The binder covers a patch of strands and loops on large ribosomal subunit protein uL24 from the Parcubacteria group, a surface where charged side chains surround a valine and a tyrosine.

Target sequence: MKIKKGDNVLVIAGKDRGRKGKVLQALPKEQRVVVEGMNMRKRHTKPRRQGQKGQIVEKPAAFAISNVKLICEKCGKAVRVGYRVEEENKYRICKKCGAQV

Starting binder, a helical miniprotein of 93 residues: GEEEVERAARELRRLLRAAGIDDVDTVRDNARRLLRRLYRRGADSAEEIERIFRRHFRKMFDDEDVEEIEASPELRRARDRLLRAVIRVVLRR

Backbone model:
Amino acid sequence: MKIKKGDNVLVIAGKDRGRKGKVLQALPKEQRVVVEGMNMRKRHTKPRRQGQKGQIVEKPAAFAISNVKLICEKCGKAVRVGYRVEEENKYRICKKCGAQV
Amino acid sequence: GEEEVERAARELRRLLRAAGIDDVDTVRDNARRLLRRLYRRGADSAEEIERIFRRHFRKMFDDEDVEEIEASPELRRARDRLLRAVIRVVLRR
Repeated sequence: MKIKKGDNVLVIAGKDRGRKGKVLQALPKEQRVVVEGMNMRKRHTKPRRQGQKGQIVEKPAAFAISNVKLICEKCGKAVRVGYRVEEENKYRICKKCGAQV
Repeated sequence: GEEEVERAARELRRLLRAAGIDDVDTVRDNARRLLRRLYRRGADSAEEIERIFRRHFRKMFDDEDVEEIEASPELRRARDRLLRAVIRVVLRR
């Protein structure tokens, strides 16, 4: 998957469109990502003891990687990512400026 | 010559795009890198060329896309046409 944990991304579709955030988790099999501050959902925590109420917390939920673009540190733009294969090595590249990302 | 490789790569790229595989724009450039690698190594058998080709080709895509390619007879045939073109160009030099 071309988007990795730690990448800075722009959300390009959905309710968070136009917002930027850091990728907290990548889910390659699902082609989904969890991005800090995006797709926030309320969840009830499990009670720790019988008779206690759980708490409500907000956590970012996973969403499709098609809704994000990488923000390239070199050119500063939201870009698509490609692979460059050289010898036994594989590199992610910015499709706009060609820099390794 | 290398024009044959470029034609086969262009056809493969077209089919990959139709299948929704998003790395299609780099196929031509990575095919050229493969040729340069094969020339530098002095690859001189179809078996050696095929081994290097298959490793290189897998690196061009995500694992999920490779699985989709292997599941599609049409995409496999297009890849195999590219492989045959590469073998012909390299062994003919």

All structures and binding effects here are computed, not measured. Each variant edits the current lead, meaning the best binder so far.

## Variant 1: K59H

Q: Does K59H make the binder hold more tightly or more loosely than the starting design?

A: Far more loosely, by prediction. In helix 3, binder K59 rests against target V85, forms a salt bridge with target E88 and makes a backbone hydrogen bond to target K90. With histidine, no reliable binding arrangement emerges, perhaps because the short, polar ring fits this spot poorly.

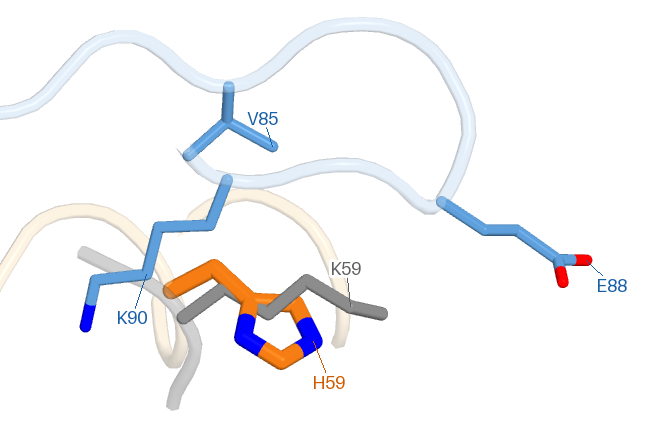
K59H beside target V85, E88 and K90, with the old side chain gray, the new one orange and target residues blue. Each close-up shows one of several predicted models, with close polar atoms joined by dashes; the text counts only contacts that most of the models share.

## Variant 2: I87A

Q: Is I87A likely to make the binder stickier?

A: Yes, it is predicted to be stickier, and it becomes the current lead. Neither side chain at this helix 5 position keeps contact with the target, so the benefit may come from packing within the binder.

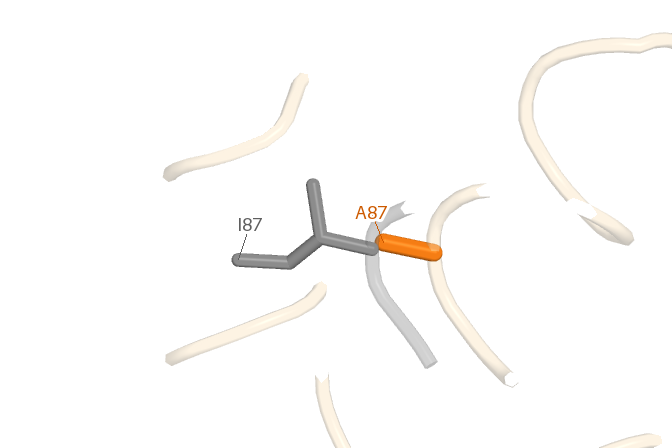
I87A, with no target residue close enough to draw.

## Variant 3: R37E

Q: Does R37E reduce the binder's hold?

A: Yes, the modelled hold drops sharply. Binder R37, in helix 2, forms salt bridges with target E87 and E88 and hydrogen-bonds to the former's backbone. Glutamate probably repels this acidic loop, and the variant finds no convincing placement.

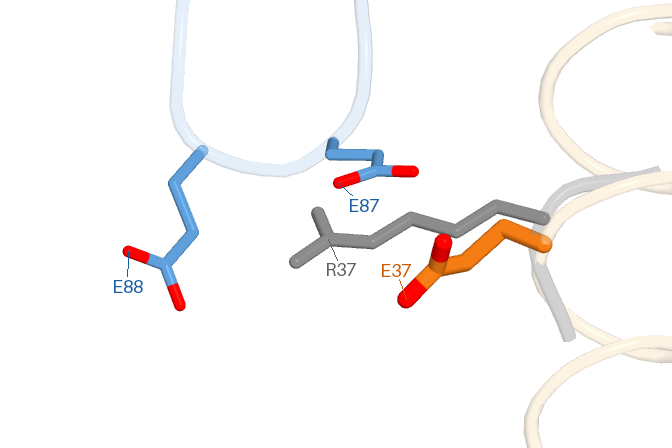
R37E beside target E87 and E88.

## Variant 4: T26L

Q: Does T26L weaken binding?

A: Yes, predicted binding is much weaker. Binder T26, in helix 2, only grazes target G82 and Y83, yet with leucine the complex becomes uncertain. Such faint contacts do not explain the loss.

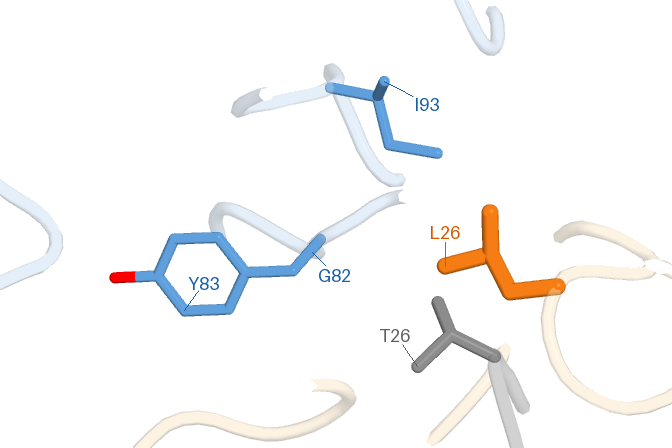
T26L beside target G82, Y83 and I93.

## Variant 5: R37F/H56L/K59L

Q: Is R37F/H56L/K59L worse at binding than the current lead?

A: No, it is predicted to be better, and all three edits carry forward. Binder F37 lies against target E87 and E88, giving up arginine's salt bridges. In helix 3, L56 meets target E88, whereas histidine met target V85. Binder L59 loses its salt bridge but covers target V85, E88, N89 and K90, keeping the backbone bond to K90. Nonpolar packing on the carbon portions of charged side chains may be what helps, though no single edit can be credited.

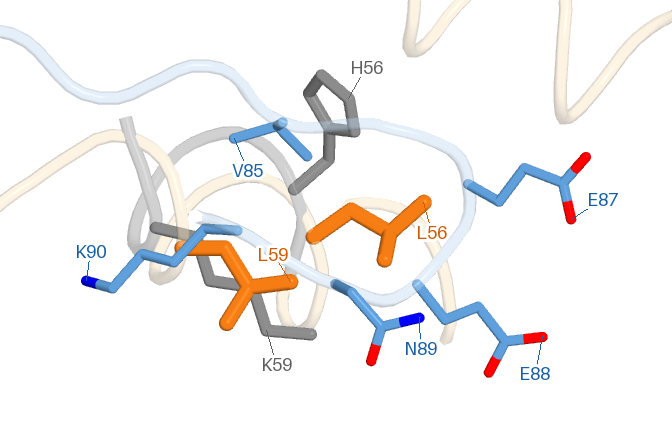
K59L and H56L beside target V85, E87, E88, N89 and K90.

## Variant 6: L82F

Q: Imagine the current lead with only L82F added. How would its affinity compare?

A: Its computed affinity is lower. Neither residue at this helix 5 position steadily touches the target. The larger ring may crowd the binder's own fold.

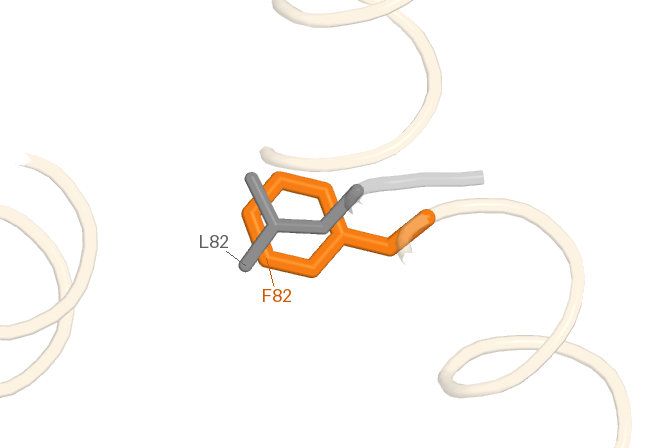
L82F, with no target residue close enough to draw.

## Variant 7: V27I

Q: Does the V27I variant bind more tightly or more loosely than the current lead?

A: More loosely, in the prediction. This helix 2 position has no lasting target contact before or after gaining a carbon, so the interface offers no explanation.

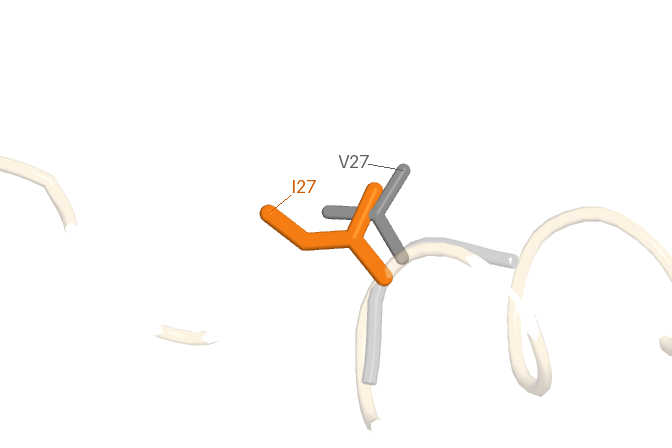
V27I, with no target residue near enough to show.

## Variant 8: T26L/R40Y/L82F

Q: Is T26L/R40Y/L82F likely to make the binder stickier?

A: No, it is expected to be less sticky. Binder L26 now reaches target G82, I93 and K95, and binder L34 gains contact with target V85. However, Y40 in helix 2 loses arginine's light touch on target E87, and binder F82 still has no steady target partner. L82F is unfavorable alone and may contribute here.

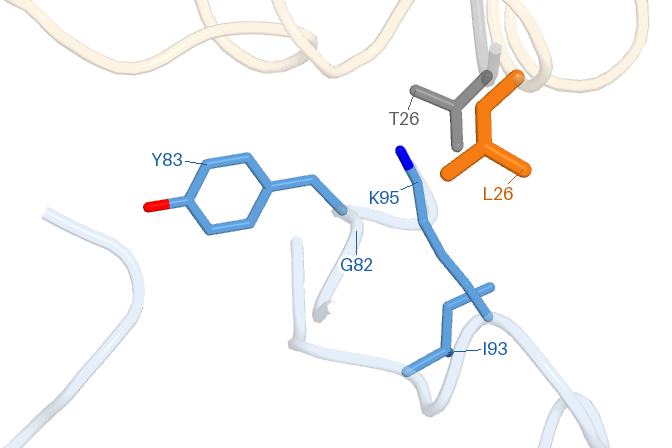
T26L beside target G82, Y83, I93 and K95.

## Variant 9: I21V/I49V/E68A

Q: Does I21V/I49V/E68A reduce the binder's hold?

A: No, the predicted hold is about the same, and the current lead stays. These positions, in a loop, helix 3 and helix 4, make no steady target contact either way. Salt bridges appear from binder D22 to target K2 and binder R41 to target E88, without evident net benefit.

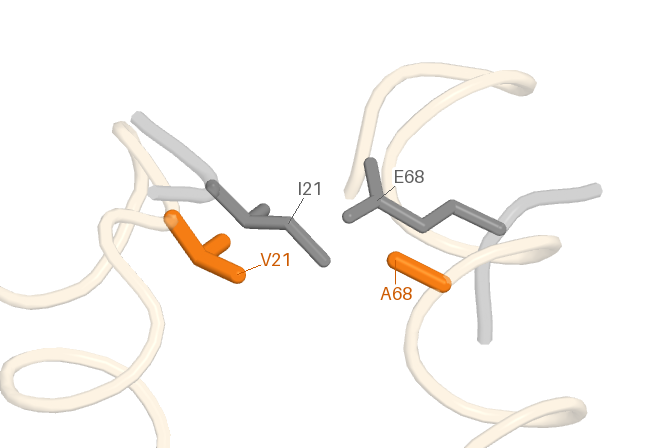
I21V and E68A, with no target residue close enough to draw.

## Variant 10: T26L

Q: Does T26L weaken binding when made in the current lead?

A: No, computed binding looks about unchanged, and the edit is not kept. Threonine skims target Y83 and K95, while leucine settles against target G82 and I93. The same edit is very costly before R37F/H56L/K59L, so its effect depends on the rest of the binder.

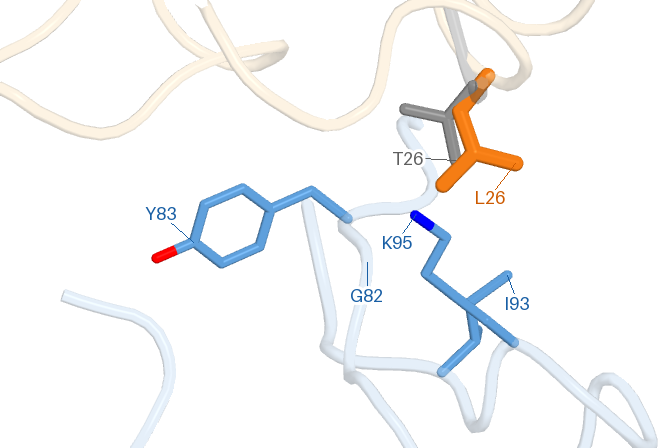
T26L beside target G82, Y83, I93 and K95.

## Variant 11: L56M/F61L/E64L

Q: Is L56M/F61L/E64L worse at binding than the current lead?

A: Yes, far worse by prediction. In the current lead, L56 touches target E88, and the backbone of loop residue F61 bonds to target K90. Binder E64, in helix 4, hydrogen-bonds to the backbone of target M1 and leans on target P28. The variant has no dependable docked structure, and the blame cannot be divided among its edits.

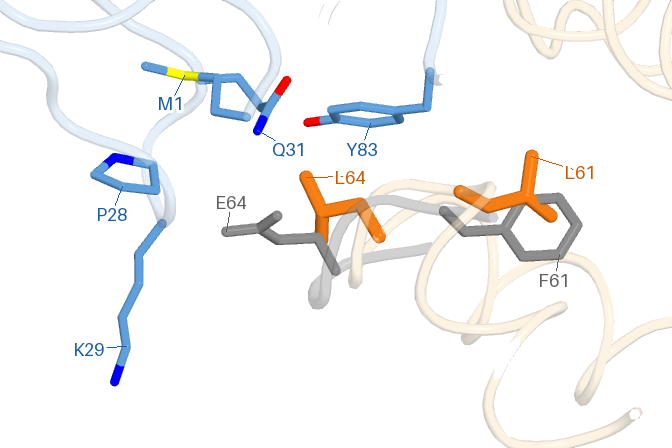
E64L and F61L beside target M1, P28, K29, Q31 and Y83.

## Variant 12: R55N

Q: Suppose only R55N separates a variant from the current lead. How would its affinity compare?

A: Its predicted affinity is much lower. Binder R55, in helix 3, forms a salt bridge with target E88, while the shorter, neutral asparagine keeps no target contact. Reach and positive charge both seem useful here.

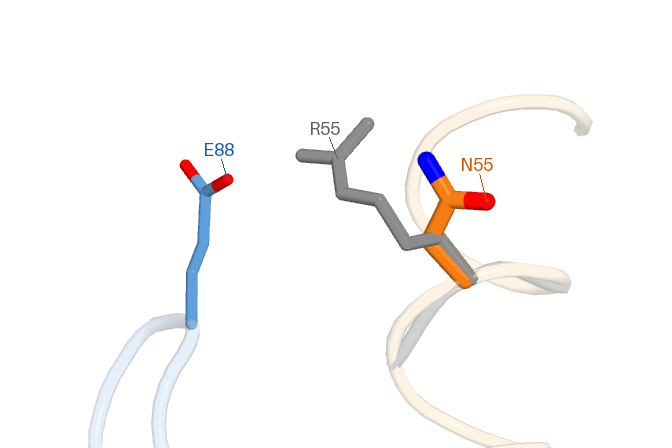
R55N beside target E88.

## Variant 13: V24A

Q: Does V24A give tighter or looser binding than the current lead?

A: Tighter, as modelled, and the edit is kept. Neither residue at this helix 2 position steadily contacts the target. Elsewhere, binder D25 and R41 gain salt bridges to target R80 and E88, respectively, while binder L59 and D62 stop packing against target N89 and M1. The smaller side chain may let the helices settle differently.

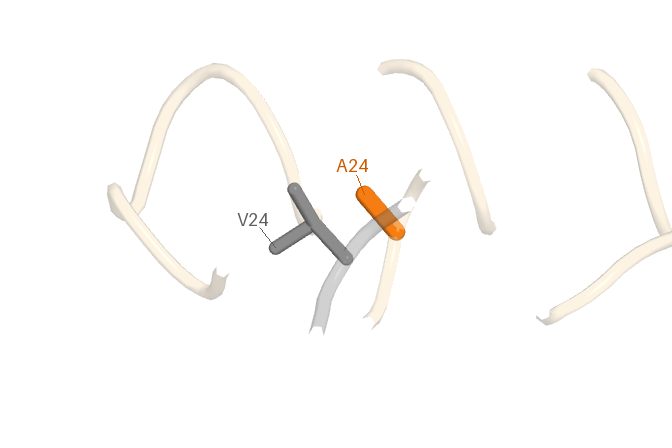
V24A, with no target residue near enough to show.

## Variant 14: D23N

Q: Is D23N likely to make the binder stickier?

A: No, it is predicted to be far less sticky. In helix 2, asparagine replaces aspartate's salt bridge to target K2 with a hydrogen bond and touches target Y83. Binder D62 also loses its bridge to that lysine, although binder D22 gains one. Since the side chain's size hardly changes, the missing charge is the likely cause.

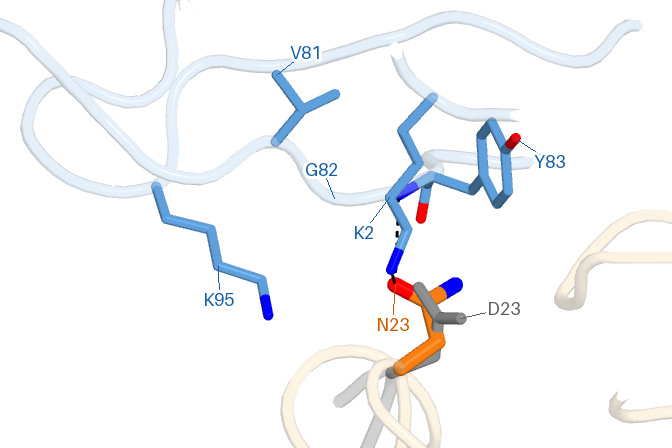
D23N beside target K2, V81, G82, Y83 and K95.

## Variant 15: F37L/L56H/M60W

Q: Does F37L/L56H/M60W loosen the binder's hold?

A: Yes, the computed hold is greatly reduced. Binder L37 retains target E87 but loses E88, and position 56 shifts from target E88 to E87, hydrogen-bonding to its backbone. In helix 3, W60 touches target V85 as methionine does. Lost packing on target E88 or tryptophan's bulk could be responsible, but neither is tested alone.

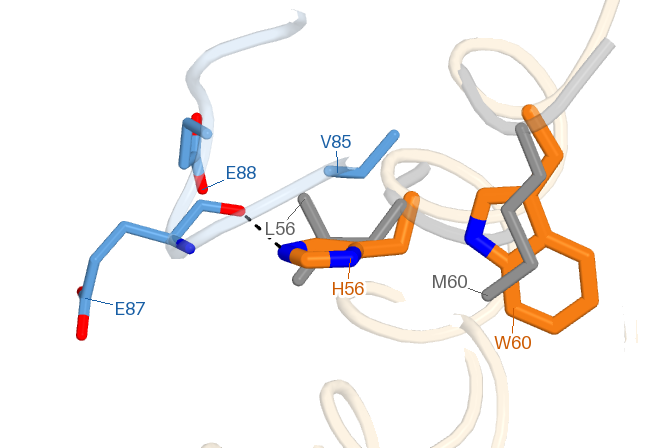
L56H and M60W beside target V85, E87 and E88.

## Variant 16: N30W/R33D/R40H

Q: Does N30W/R33D/R40H weaken binding?

A: Yes, predicted binding falls steeply, with no trustworthy placement. All three edits replace contacting residues in helix 2. Binder N30 hydrogen-bonds to the backbone of target Y83 and V85, binder R33 lies against target R84 despite their like charges, and binder R40 pairs with target E87. Any of these losses could matter.

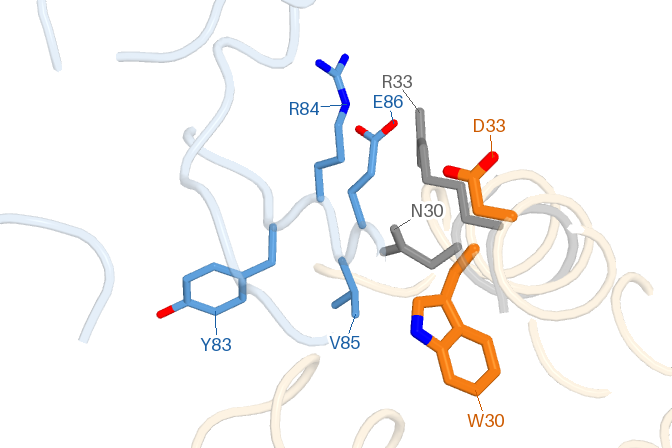
N30W and R33D, laid onto the earlier design's pose, beside target Y83, R84, V85 and E86.

## Variant 17: N30E

Q: Is N30E worse at binding than the current lead?

A: Yes, it is modelled as far worse, and no clear complex forms. Asparagine's amide can both donate and accept hydrogen bonds, which suits the backbone of target Y83 and V85. Glutamate is longer and, when charged, only accepts them, so it probably cannot reproduce that fit.

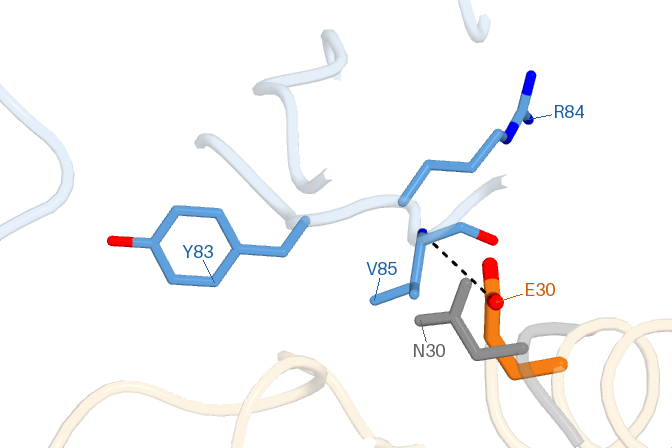
N30E beside target Y83, R84 and V85.

## Variant 18: L59E

Q: Imagine changing the current lead only by L59E. How would its affinity compare?

A: Its expected affinity is lower. Glutamate keeps the backbone bond to target K90 and adds a salt bridge there, but loses target V85. Binder L56 moves from target E88 to V85, and binder D25 loses its bridge to target R80. Lysine and leucine at position 59 both reach target V85, suggesting that this nonpolar contact outweighs the new charge pair.

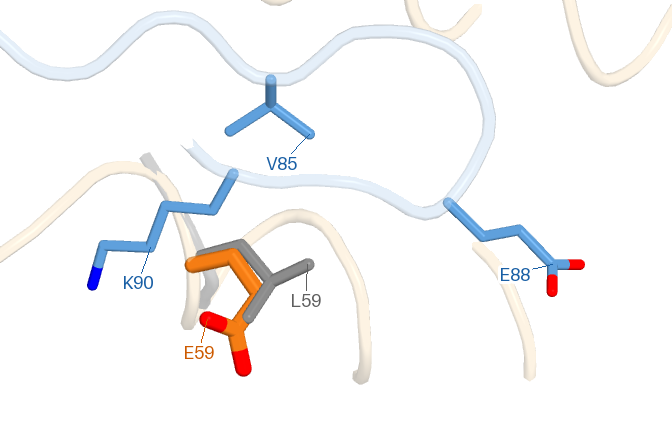
L59E beside target V85, E88 and K90.

## What this target wants

The best design carries V24A/R37F/H56L/K59L/I87A. It is predicted to bind far better than the starting design, with moderate confidence in its interface.

Final sequence: GEEEVERAARELRRLLRAAGIDDADTVRDNARRLLRFLYRRGADSAEEIERIFRRLFRLMFDDEDVEEIEASPELRRARDRLLRAVARVVLRR

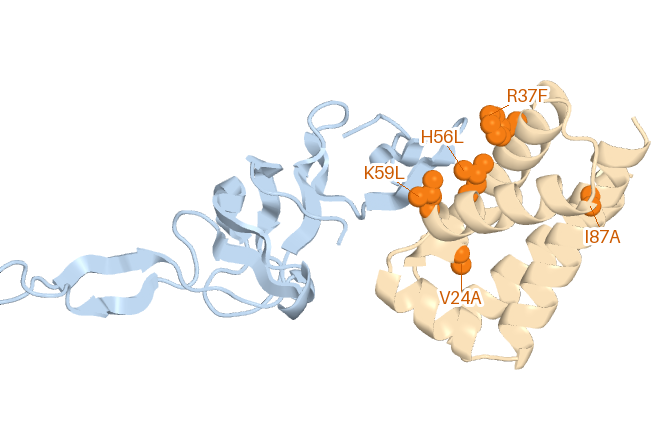
The final complex, with the target pale blue, the binder pale orange and side chains that differ from the start as orange spheres.

The predictions favor a binder that hydrogen-bonds to the target's strands, through the amide of N30 to the backbone of target Y83 and V85, and through its own backbone at 59 and 61 to target K90. They favor nonpolar side chains over target V85, E87 and E88, supplied together by binder F37, L56, L59 and M60. Complementary charges surround this patch: binder R40, R41 and R55 face target E87 and E88, binder D23 and D62 face target K2, and binder D22 and D25 face target R80. Away from the interface, alanine is preferred at binder positions 24 and 87.

The predictions disfavor glutamate at binder positions 30, 37 and 59, histidine at 59, neutral asparagine at 23 or 55, and added bulk at 27 or 82.